Substitutions in a minibinder against an Actinomycetes ATPase

Target, an ATPase from Actinomycetes: MSTPASIPVISGTVTVDVPLEHAFKFFTESFGSWWPTVFHIGQVDMADGVIEPREGGRWFEKGVDGSECDWGRVIAWDPPNKIVLTWQINGMFAFDADPDHASEIEIRFAPEGPDQTKVDVEHRNIERLVQGQGVYDGINQGGGWQANLDAYAAALANK

Starting binder: MRKPNELEIKIQAALVRSYAEEQGIDLDNVSDEAIAEALRKVKAEGEYEDAEDFYRRVRRYLQ

Backbone model:
């Protein structure tokens, strides 16, 4: 009897030297300023990235030619503590609108003092994606979510 | 069309190697650079029917 292959959760954590509300706002409102461009999906170079600040909002990149490429949706919006996004880009670099093929990324913010915030990321359900193993392997080759959080923290420190 | 950096090459190659492993295709003697270039060409062509079509086109660039 075979069991379905499971794909592990990808996690990351960082502590940043700003208050909770600042950490949340920078992550979301300034997303395009800190996201590593090597992870962009669109056909042209990435000019910006957007997380719309509401449940049901879009998570997408803007190309230098004005094109837009959806990455997923906001499925939970709980400022300043939590956001949950879907990741719907499959192993062929295509947006899959089927919600049964969506992986999830939960980002949690917790104060560790008045001027310090812990940020935790959990990317789960990657096996739902068509070619999800390829997506997992690619993310890990890029340093996982830890690499993204390190970029976030570095950009935040320069503000 | 810009050249990918070393990290992008490794990421792109990892996707293709994952698919090749699932299909029993041996890419051990193909460089990451060749794989990433093939993937990038197919991605630039756009309009693929499904995963099988996408990766079949990648393999054709590697032959």
């Amino acid at each position: 009897m075979s069991t379905p292959a499971s794909i592990p959760v990808i996690s990351g954590t960082v502590t940043v030297d700003v208050p909770l509300e600042h950490a949340f706002k920078f992550f979301t409102e300034s997303f395009g300023s800190w996201w590593p461009t090597v992870f962009h999906i669109g056909q042209v170079d990435m000019a910006d990235g957007v997380i719309e600040p509401r449940e049901g909002g879009r998570w997408f990149e803007k190309g230098v030619d004005g094109s837009e490429c959806d990455w997923g949706r906001v499925i939970a919006w709980d400022p300043p503590n939590k956001i949950v996004l879907t990741w719907q880009i499959n192993g062929m670099f295509a947006f899959d609108a089927d919600p049964d093929h969506a992986s999830e990324i939960e980002i949690r913010f917790a104060p560790e003092g008045p001027d310090q915030t812990k940020v935790d990321v959990e990317h789960r359900n990657i096996e739902r994606l068509v070619q999800g193993q390829g997506v997992y392997d690619g993310i890990n080759q890029g340093g996982g979510w830890q690499a993204n959080l390190d970029a976030y923290a570095a950009a935040l420190a320069n503000k | 069309m810009r050249k990918p950096n070393e990290l992008e090459i490794k990421i792109q190659a990892a996707l293709v190697r994952s698919y090749a492993e699932e299909q029993g295709i041996d890419l051990d003697n193909v460089s990451d650079e060749a794989i990433a270039e093939a993937l990038r060409k197919v991605k630039a062509e756009g309009e693929y029917e499904d995963a099988e079509d996408f990766y079949r086109r990648v393999r054709r660039y590697l032959q």

The structures and binding effects described here were computed rather than measured, so however plausible, they remain predictions.

1. L7Y, in the binder's first helix, gave a predicted loss against the starting design. Leu7 had rested against target Val38, whereas the tyrosine variant could not be placed reliably on the target. The larger, more polar ring may have fitted poorly beside the valine. The starting design remained the parent.

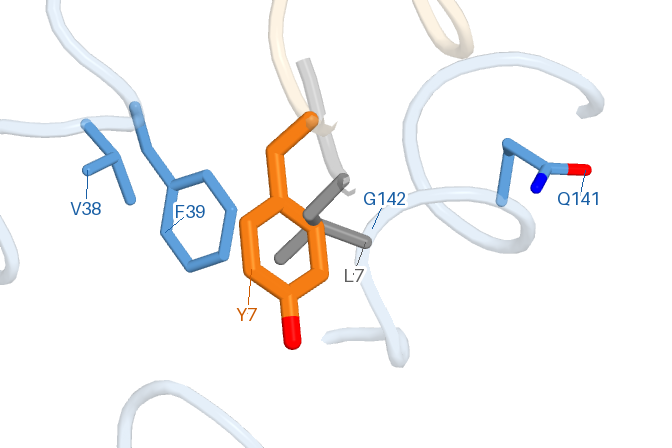
L7Y with target Val38, Phe39, Gln141 and Gly142, showing the old side chain in gray, the new one in orange and target residues in blue. The close-ups each come from a single predicted structure, whose polar contacts are dashed; the discussion ignores those that don't recur across predictions.

2. R40Q, in the second helix, was predicted to be about neutral and was not kept. Neither arginine nor glutamine held a steady contact with the target, which probably explains why removing the charge mattered little. Elsewhere, binder Leu7 picked up a contact with target Phe39.

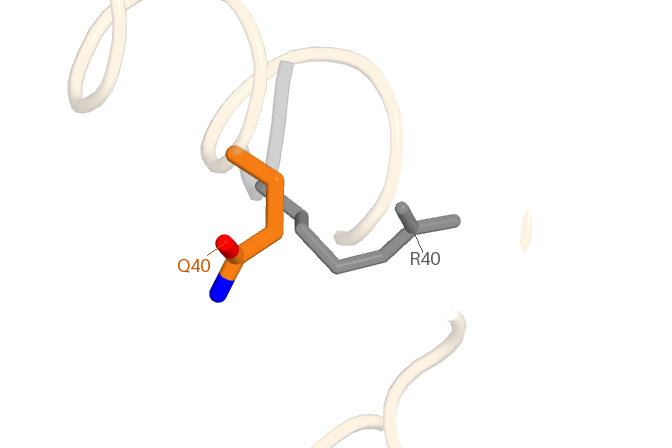
R40Q, with no target residue near enough to draw.

3. I11V, A14E and Y19L in the first helix, together with A51L in the third, produced a large predicted loss. In the parent, Ile11 had lain against target Phe39, Gly138, Gln141 and Gly142, Ala14 against Gln141, Tyr19 against Gln131, and Ala51 against Met92 and Gln131. The variant had no dependable bound arrangement, and no single substitution could be blamed.

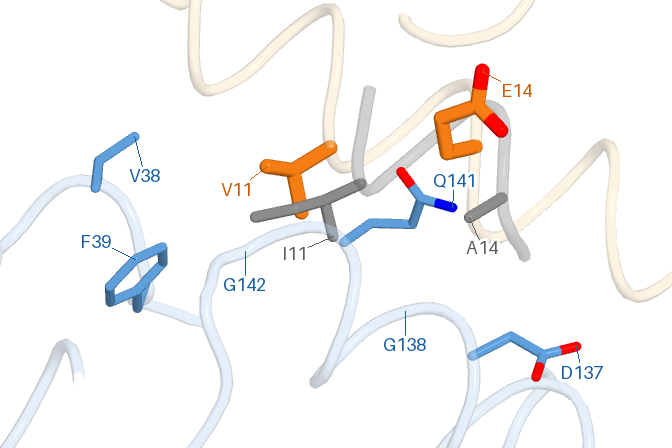
I11V and A14E with target residues including Phe39, Asp137 and Gln141.

4. E8L, in the first helix, was expected to help and became part of the parent. Glu8 had sat against target Val38, while Leu8 only grazed Val38, His40 and Phe93. Binder Asn5, Leu7 and Gln12 gained contacts with target Val38, Phe39 and Phe93, respectively, although the backbone of binder Lys43 lost its hydrogen bond to target Gln43. Removing a charge beside this largely nonpolar patch may have let neighboring residues settle closer.

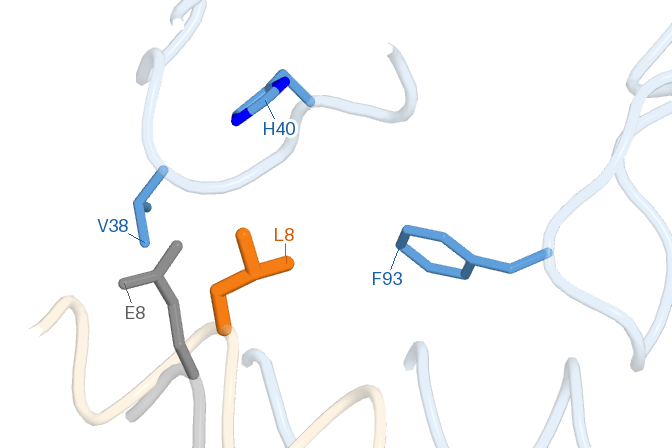
E8L with target Val38, His40 and Phe93.

5. The predicted effect of A14F, in the first helix, was negative. Ala14 had lightly brushed Asp137, Gly138 and Gln141 on the target's helical surface, and phenylalanine pressed more fully against Asp137 and Gln141. However, binder Lys10 lost target Gln141, binder Ile11 lost target Gly142, and binder Ser18 lost its hydrogen bond to the target's Gly134 backbone. The ring probably propped the surfaces apart.

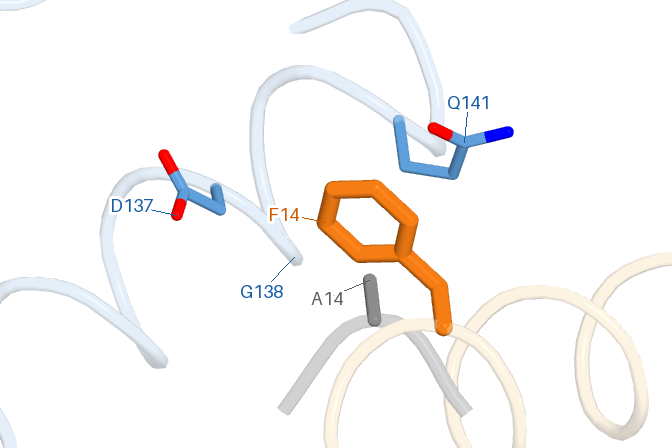
A14F with target Asp137, Gly138 and Gln141.

6. Y48F, in the loop between the second and third helices, was expected to hurt. Tyr48 had skimmed target Met92 and Ala94, and phenylalanine, lacking the hydroxyl, made firmer contact with Met92. These contacts did not explain the loss.

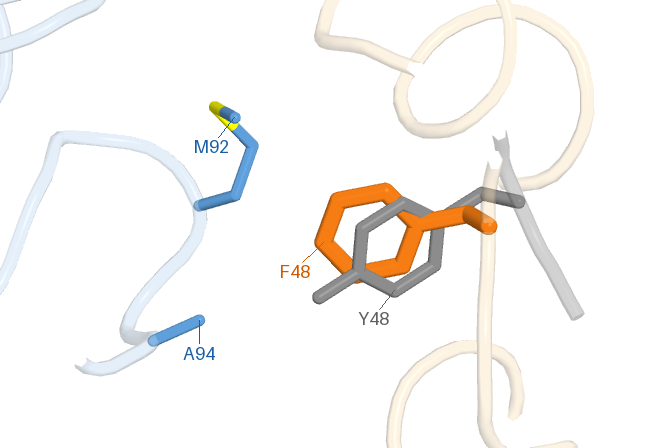
Y48F with target Met92 and Ala94.

7. Y55F, in the third helix, brought a predicted gain and was carried forward. Tyr55 had formed a hydrogen bond to the backbone of target Gly91. Phe55 instead lay against target Met92, as binder Tyr48 now did too. Nonpolar packing around the methionine appeared to be worth more than the hydrogen bond.

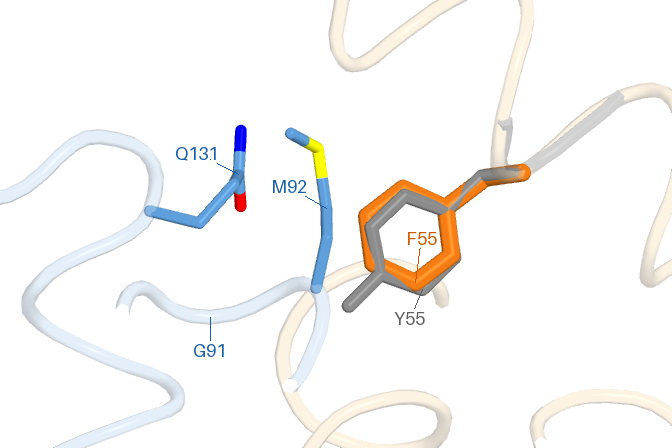
Y55F with target Gly91, Met92 and Gln131.

8. Q12F, in the first helix, had a strongly negative predicted effect. Gln12 had leaned on target Phe93, but the variant's position on the target was uncertain. The rigid ring may have been hard to accommodate among this parent's surrounding side chains.

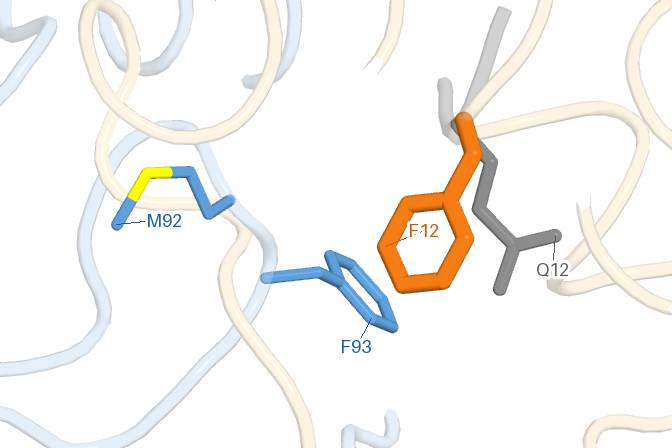
Q12F laid onto the parent's pose, with target Met92 and Phe93.

9. F55D, in the third helix, was expected to hurt badly. Phe55 had covered target Met92, and with aspartate no trustworthy complex emerged. A short, charged side chain was presumably a poor partner for the nonpolar methionine.

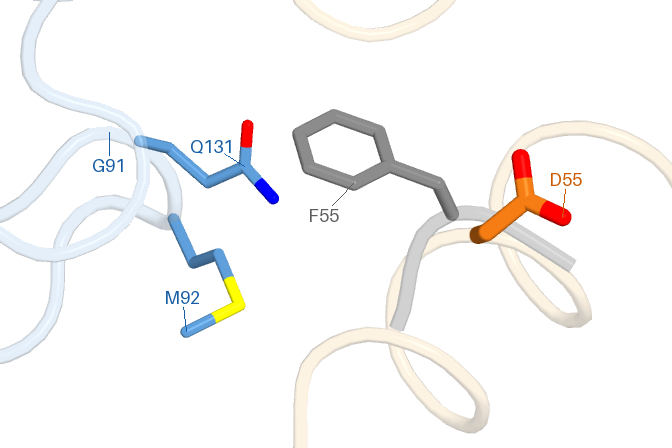
F55D with target Gly91, Met92 and Gln131.

10. This round combined Q12M and A14G in the first helix, L39N in the second and F54L in the third, for a large predicted loss. Binder Gln12 and Leu39 had contacted target Phe93, Ala14 had met target Gln141, and Phe54 had met target Met92. The variant found no well-defined placement. Glycine can destabilize a helix and asparagine removes nonpolar surface, but the individual effects could not be separated.

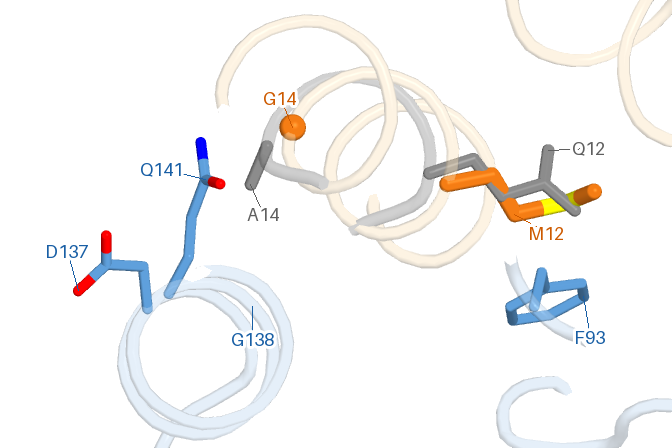
A14G and Q12M with target Phe93, Asp137, Gly138 and Gln141.

11. For L39M and A44K in the second helix, with A51L and F54Y in the third, the predicted effect was strongly negative. Met39 reached target Phe93 more weakly than leucine had, and Lys44, like alanine, only grazed target Gln43. Leu51 added target Val130 to its Met92 and Gln131 contacts, and Tyr54 stayed on Met92. Binder Lys43 gained target Gln43, but binder Phe55 lost Met92. Poorer packing at target Met92 and Phe93 may have outweighed the additions, though no substitution was isolated.

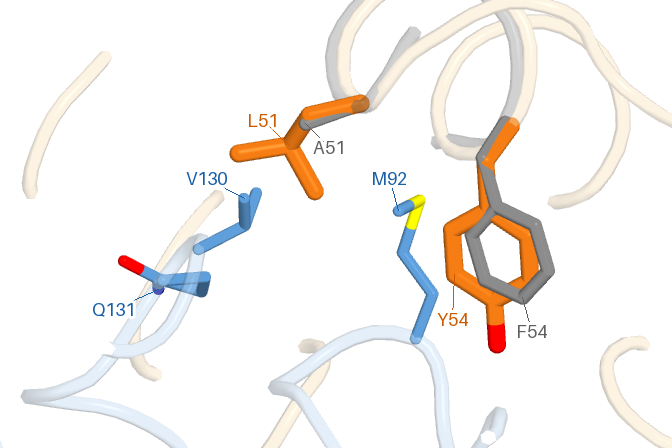
A51L and F54Y with target Met92, Val130 and Gln131.

12. F55L, in the third helix, led to a large predicted loss. The phenylalanine had rested on target Met92, while the leucine variant lacked a convincing bound structure. Since tyrosine and phenylalanine had both supported a complex, and aspartate and leucine had not, the position seemed to need an aromatic ring's shape or reach.

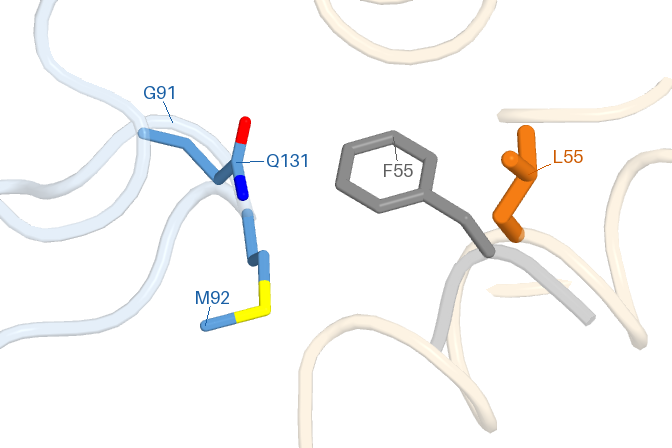
F55L with target Gly91, Met92 and Gln131.

13. Q12E, in the first helix, was expected to hurt. Glutamine's contact with target Phe93 became marginal with glutamate. Binder Leu7 also lost target Val38, and binder Lys43 lost a hydrogen bond to the Phe93 backbone. Because the side chains are similar in size, the negative charge beside an aromatic ring was the likely cause.

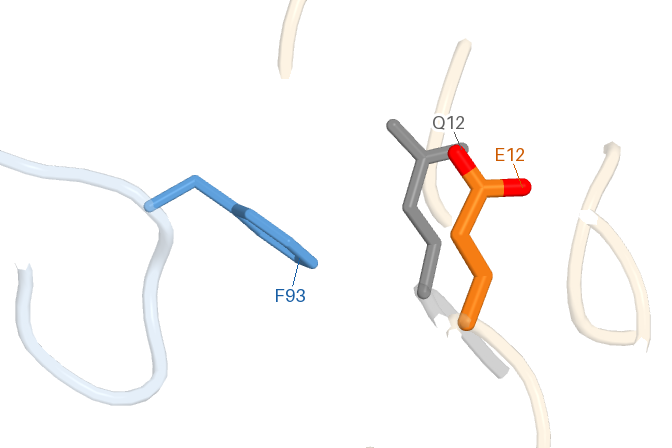
Q12E with target Phe93.

14. With S18Q, in the first helix, the predicted loss was large. Ser18 had sat against target Asp137, forming hydrogen bonds with it and with the backbone of target Gly134. The variant could not be positioned with confidence. Glutamine can also form hydrogen bonds, but was probably too long for so close an approach.

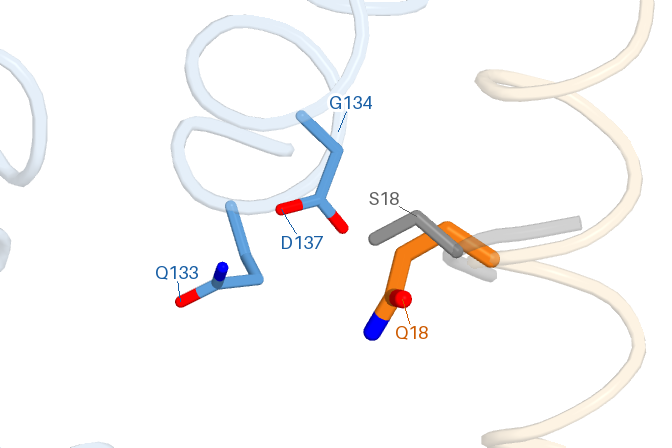
S18Q with target Gln133, Gly134 and Asp137.

15. Q23K, in the first helix, had a positive predicted effect and entered the parent. The substitution added a positive charge, but neither side chain engaged the target steadily, so the contacts left the gain unexplained.

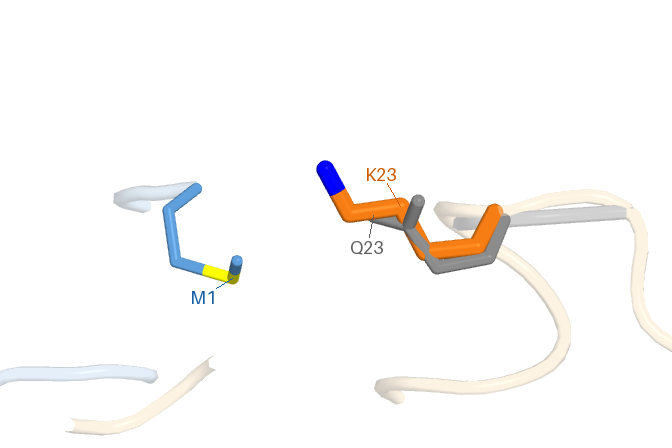
Q23K with target Met1.

16. Q12F, repeated on the parent carrying Lys23, was again expected to hurt badly. Gln12 had still been in contact with target Phe93, and the variant again had no reliable placement. Lys23 evidently did not help accommodate the ring.

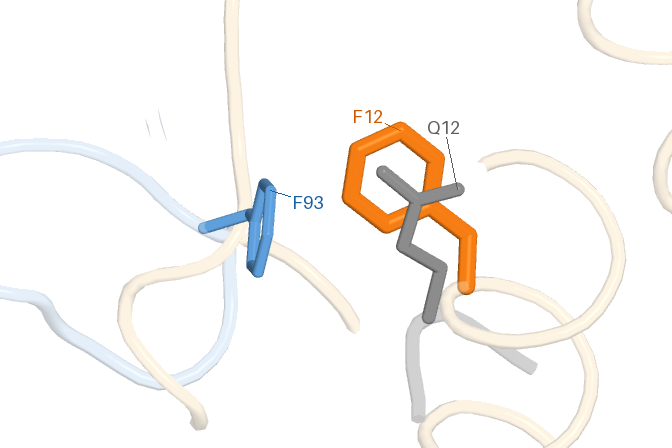
Q12F laid onto the parent's pose, with target Phe93.

17. L39F, in the second helix, gave a predicted loss. Leu39 had met target Phe93, and phenylalanine reached Met92 as well. Binder Leu8 and Ile11 also gained Phe93, but Ile11 lost target Gln141. Packing may have shifted toward the target's loop at the expense of its helical surface in this parent.

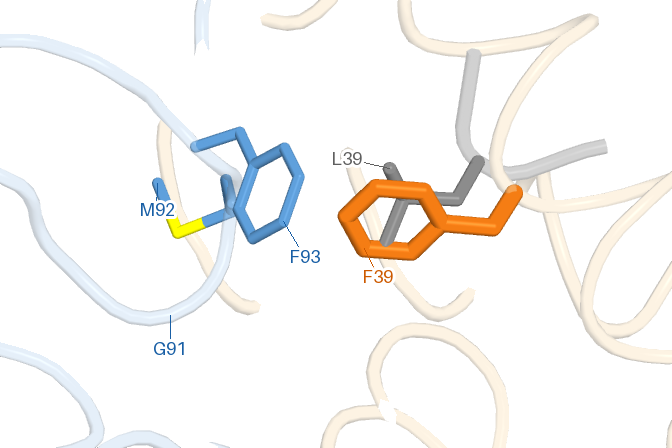
L39F with target Gly91, Met92 and Phe93.

18. Q12F and A14V in the first helix, with L39F and R40Q in the second, were together expected to help, and all were kept. Phe12 retained glutamine's contact with target Phe93, and binder Phe39 added target Met92 to leucine's Phe93 contact. Val14 settled against target Asp137, which alanine had only brushed, while position 40 still had no steady partner. Binder Asn5 gained a hydrogen bond to the target's Val38 backbone, and binder Leu7 reached target Gln141. In exchange, binder Ile11 and Leu15 lost target Gly142 and Phe93, respectively, and binder Lys43 lost its hydrogen bond to the target's Ile41 backbone. Q12F and L39F had each been unfavorable alone, so the substitutions probably depended on one another, perhaps by repacking jointly around Phe93.

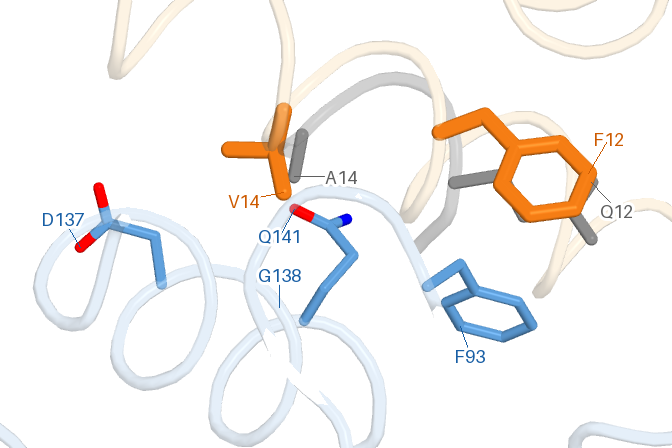
A14V and Q12F with target Phe93, Asp137, Gly138 and Gln141.

19. The predicted effect of Y48V, in the loop before the third helix, was strongly negative. Tyr48 had made only glancing contact with target Met92 and Ala94, yet the valine variant had no clear bound position. Such light contacts hardly explained the loss, and the short, branched side chain may instead have disturbed the binder's own loop.

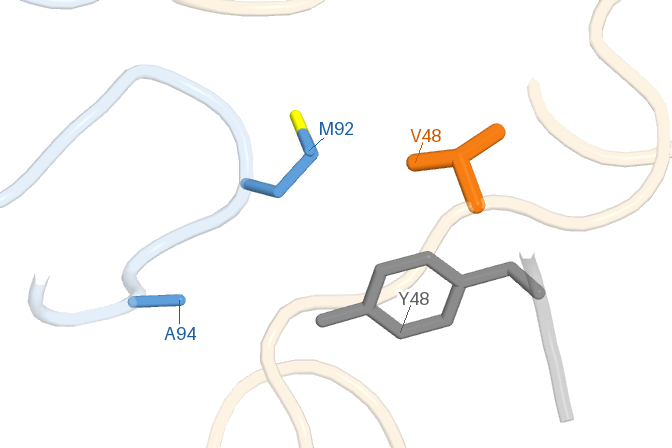
Y48V laid onto the parent's pose, with target Met92 and Ala94.

The best design came from round 18 and carried E8L, Q12F, A14V, Q23K, L39F, R40Q and Y55F. It showed a large predicted gain over the start, with a confidently modelled interface.

Final binder: MRKPNELLIKIFAVLVRSYAEEKGIDLDNVSDEAIAEAFQKVKAEGEYEDAEDFFRRVRRYLQ

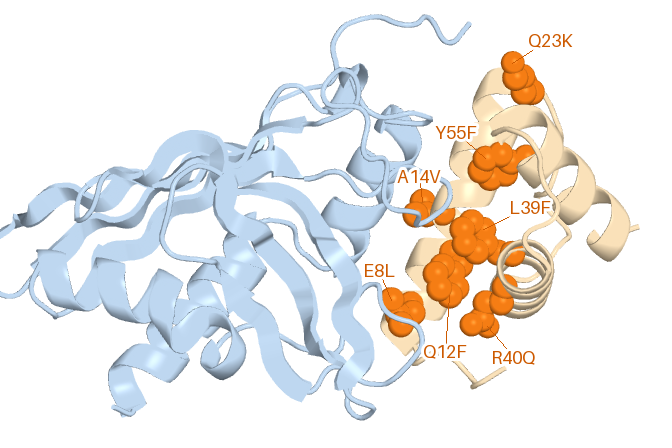
The final complex, with the target in pale blue, the binder in pale orange and side chains that differ from the start as orange spheres.

The predictions favored a largely nonpolar, aromatic surround for the target's loop residues Met92 and Phe93. Binder Phe39, Ala51, Phe54 and Phe55 met the methionine, while binder Phe12, Phe39 and Lys43 met the phenylalanine, with Lys43 also bonding to its backbone. Position 55 did best with phenylalanine, but the rings at 12 and 39 were favored only when introduced together, alongside Val14 and Gln40.

Along the binder's first helix, the predictions favored aliphatic Leu7 and Ile11 spanning target Phe39 and Gln141, a small residue at 14, and a short hydrogen-bonding serine at 18 for target Gly134 and Asp137. They also preferred leucine to glutamate at binder position 8, lysine at 23 and tyrosine at 48. They argued against negative charge at 12 or 55, leucine at 55, valine or phenylalanine at 48, and the added bulk of tyrosine at 7, phenylalanine at 14 or glutamine at 18.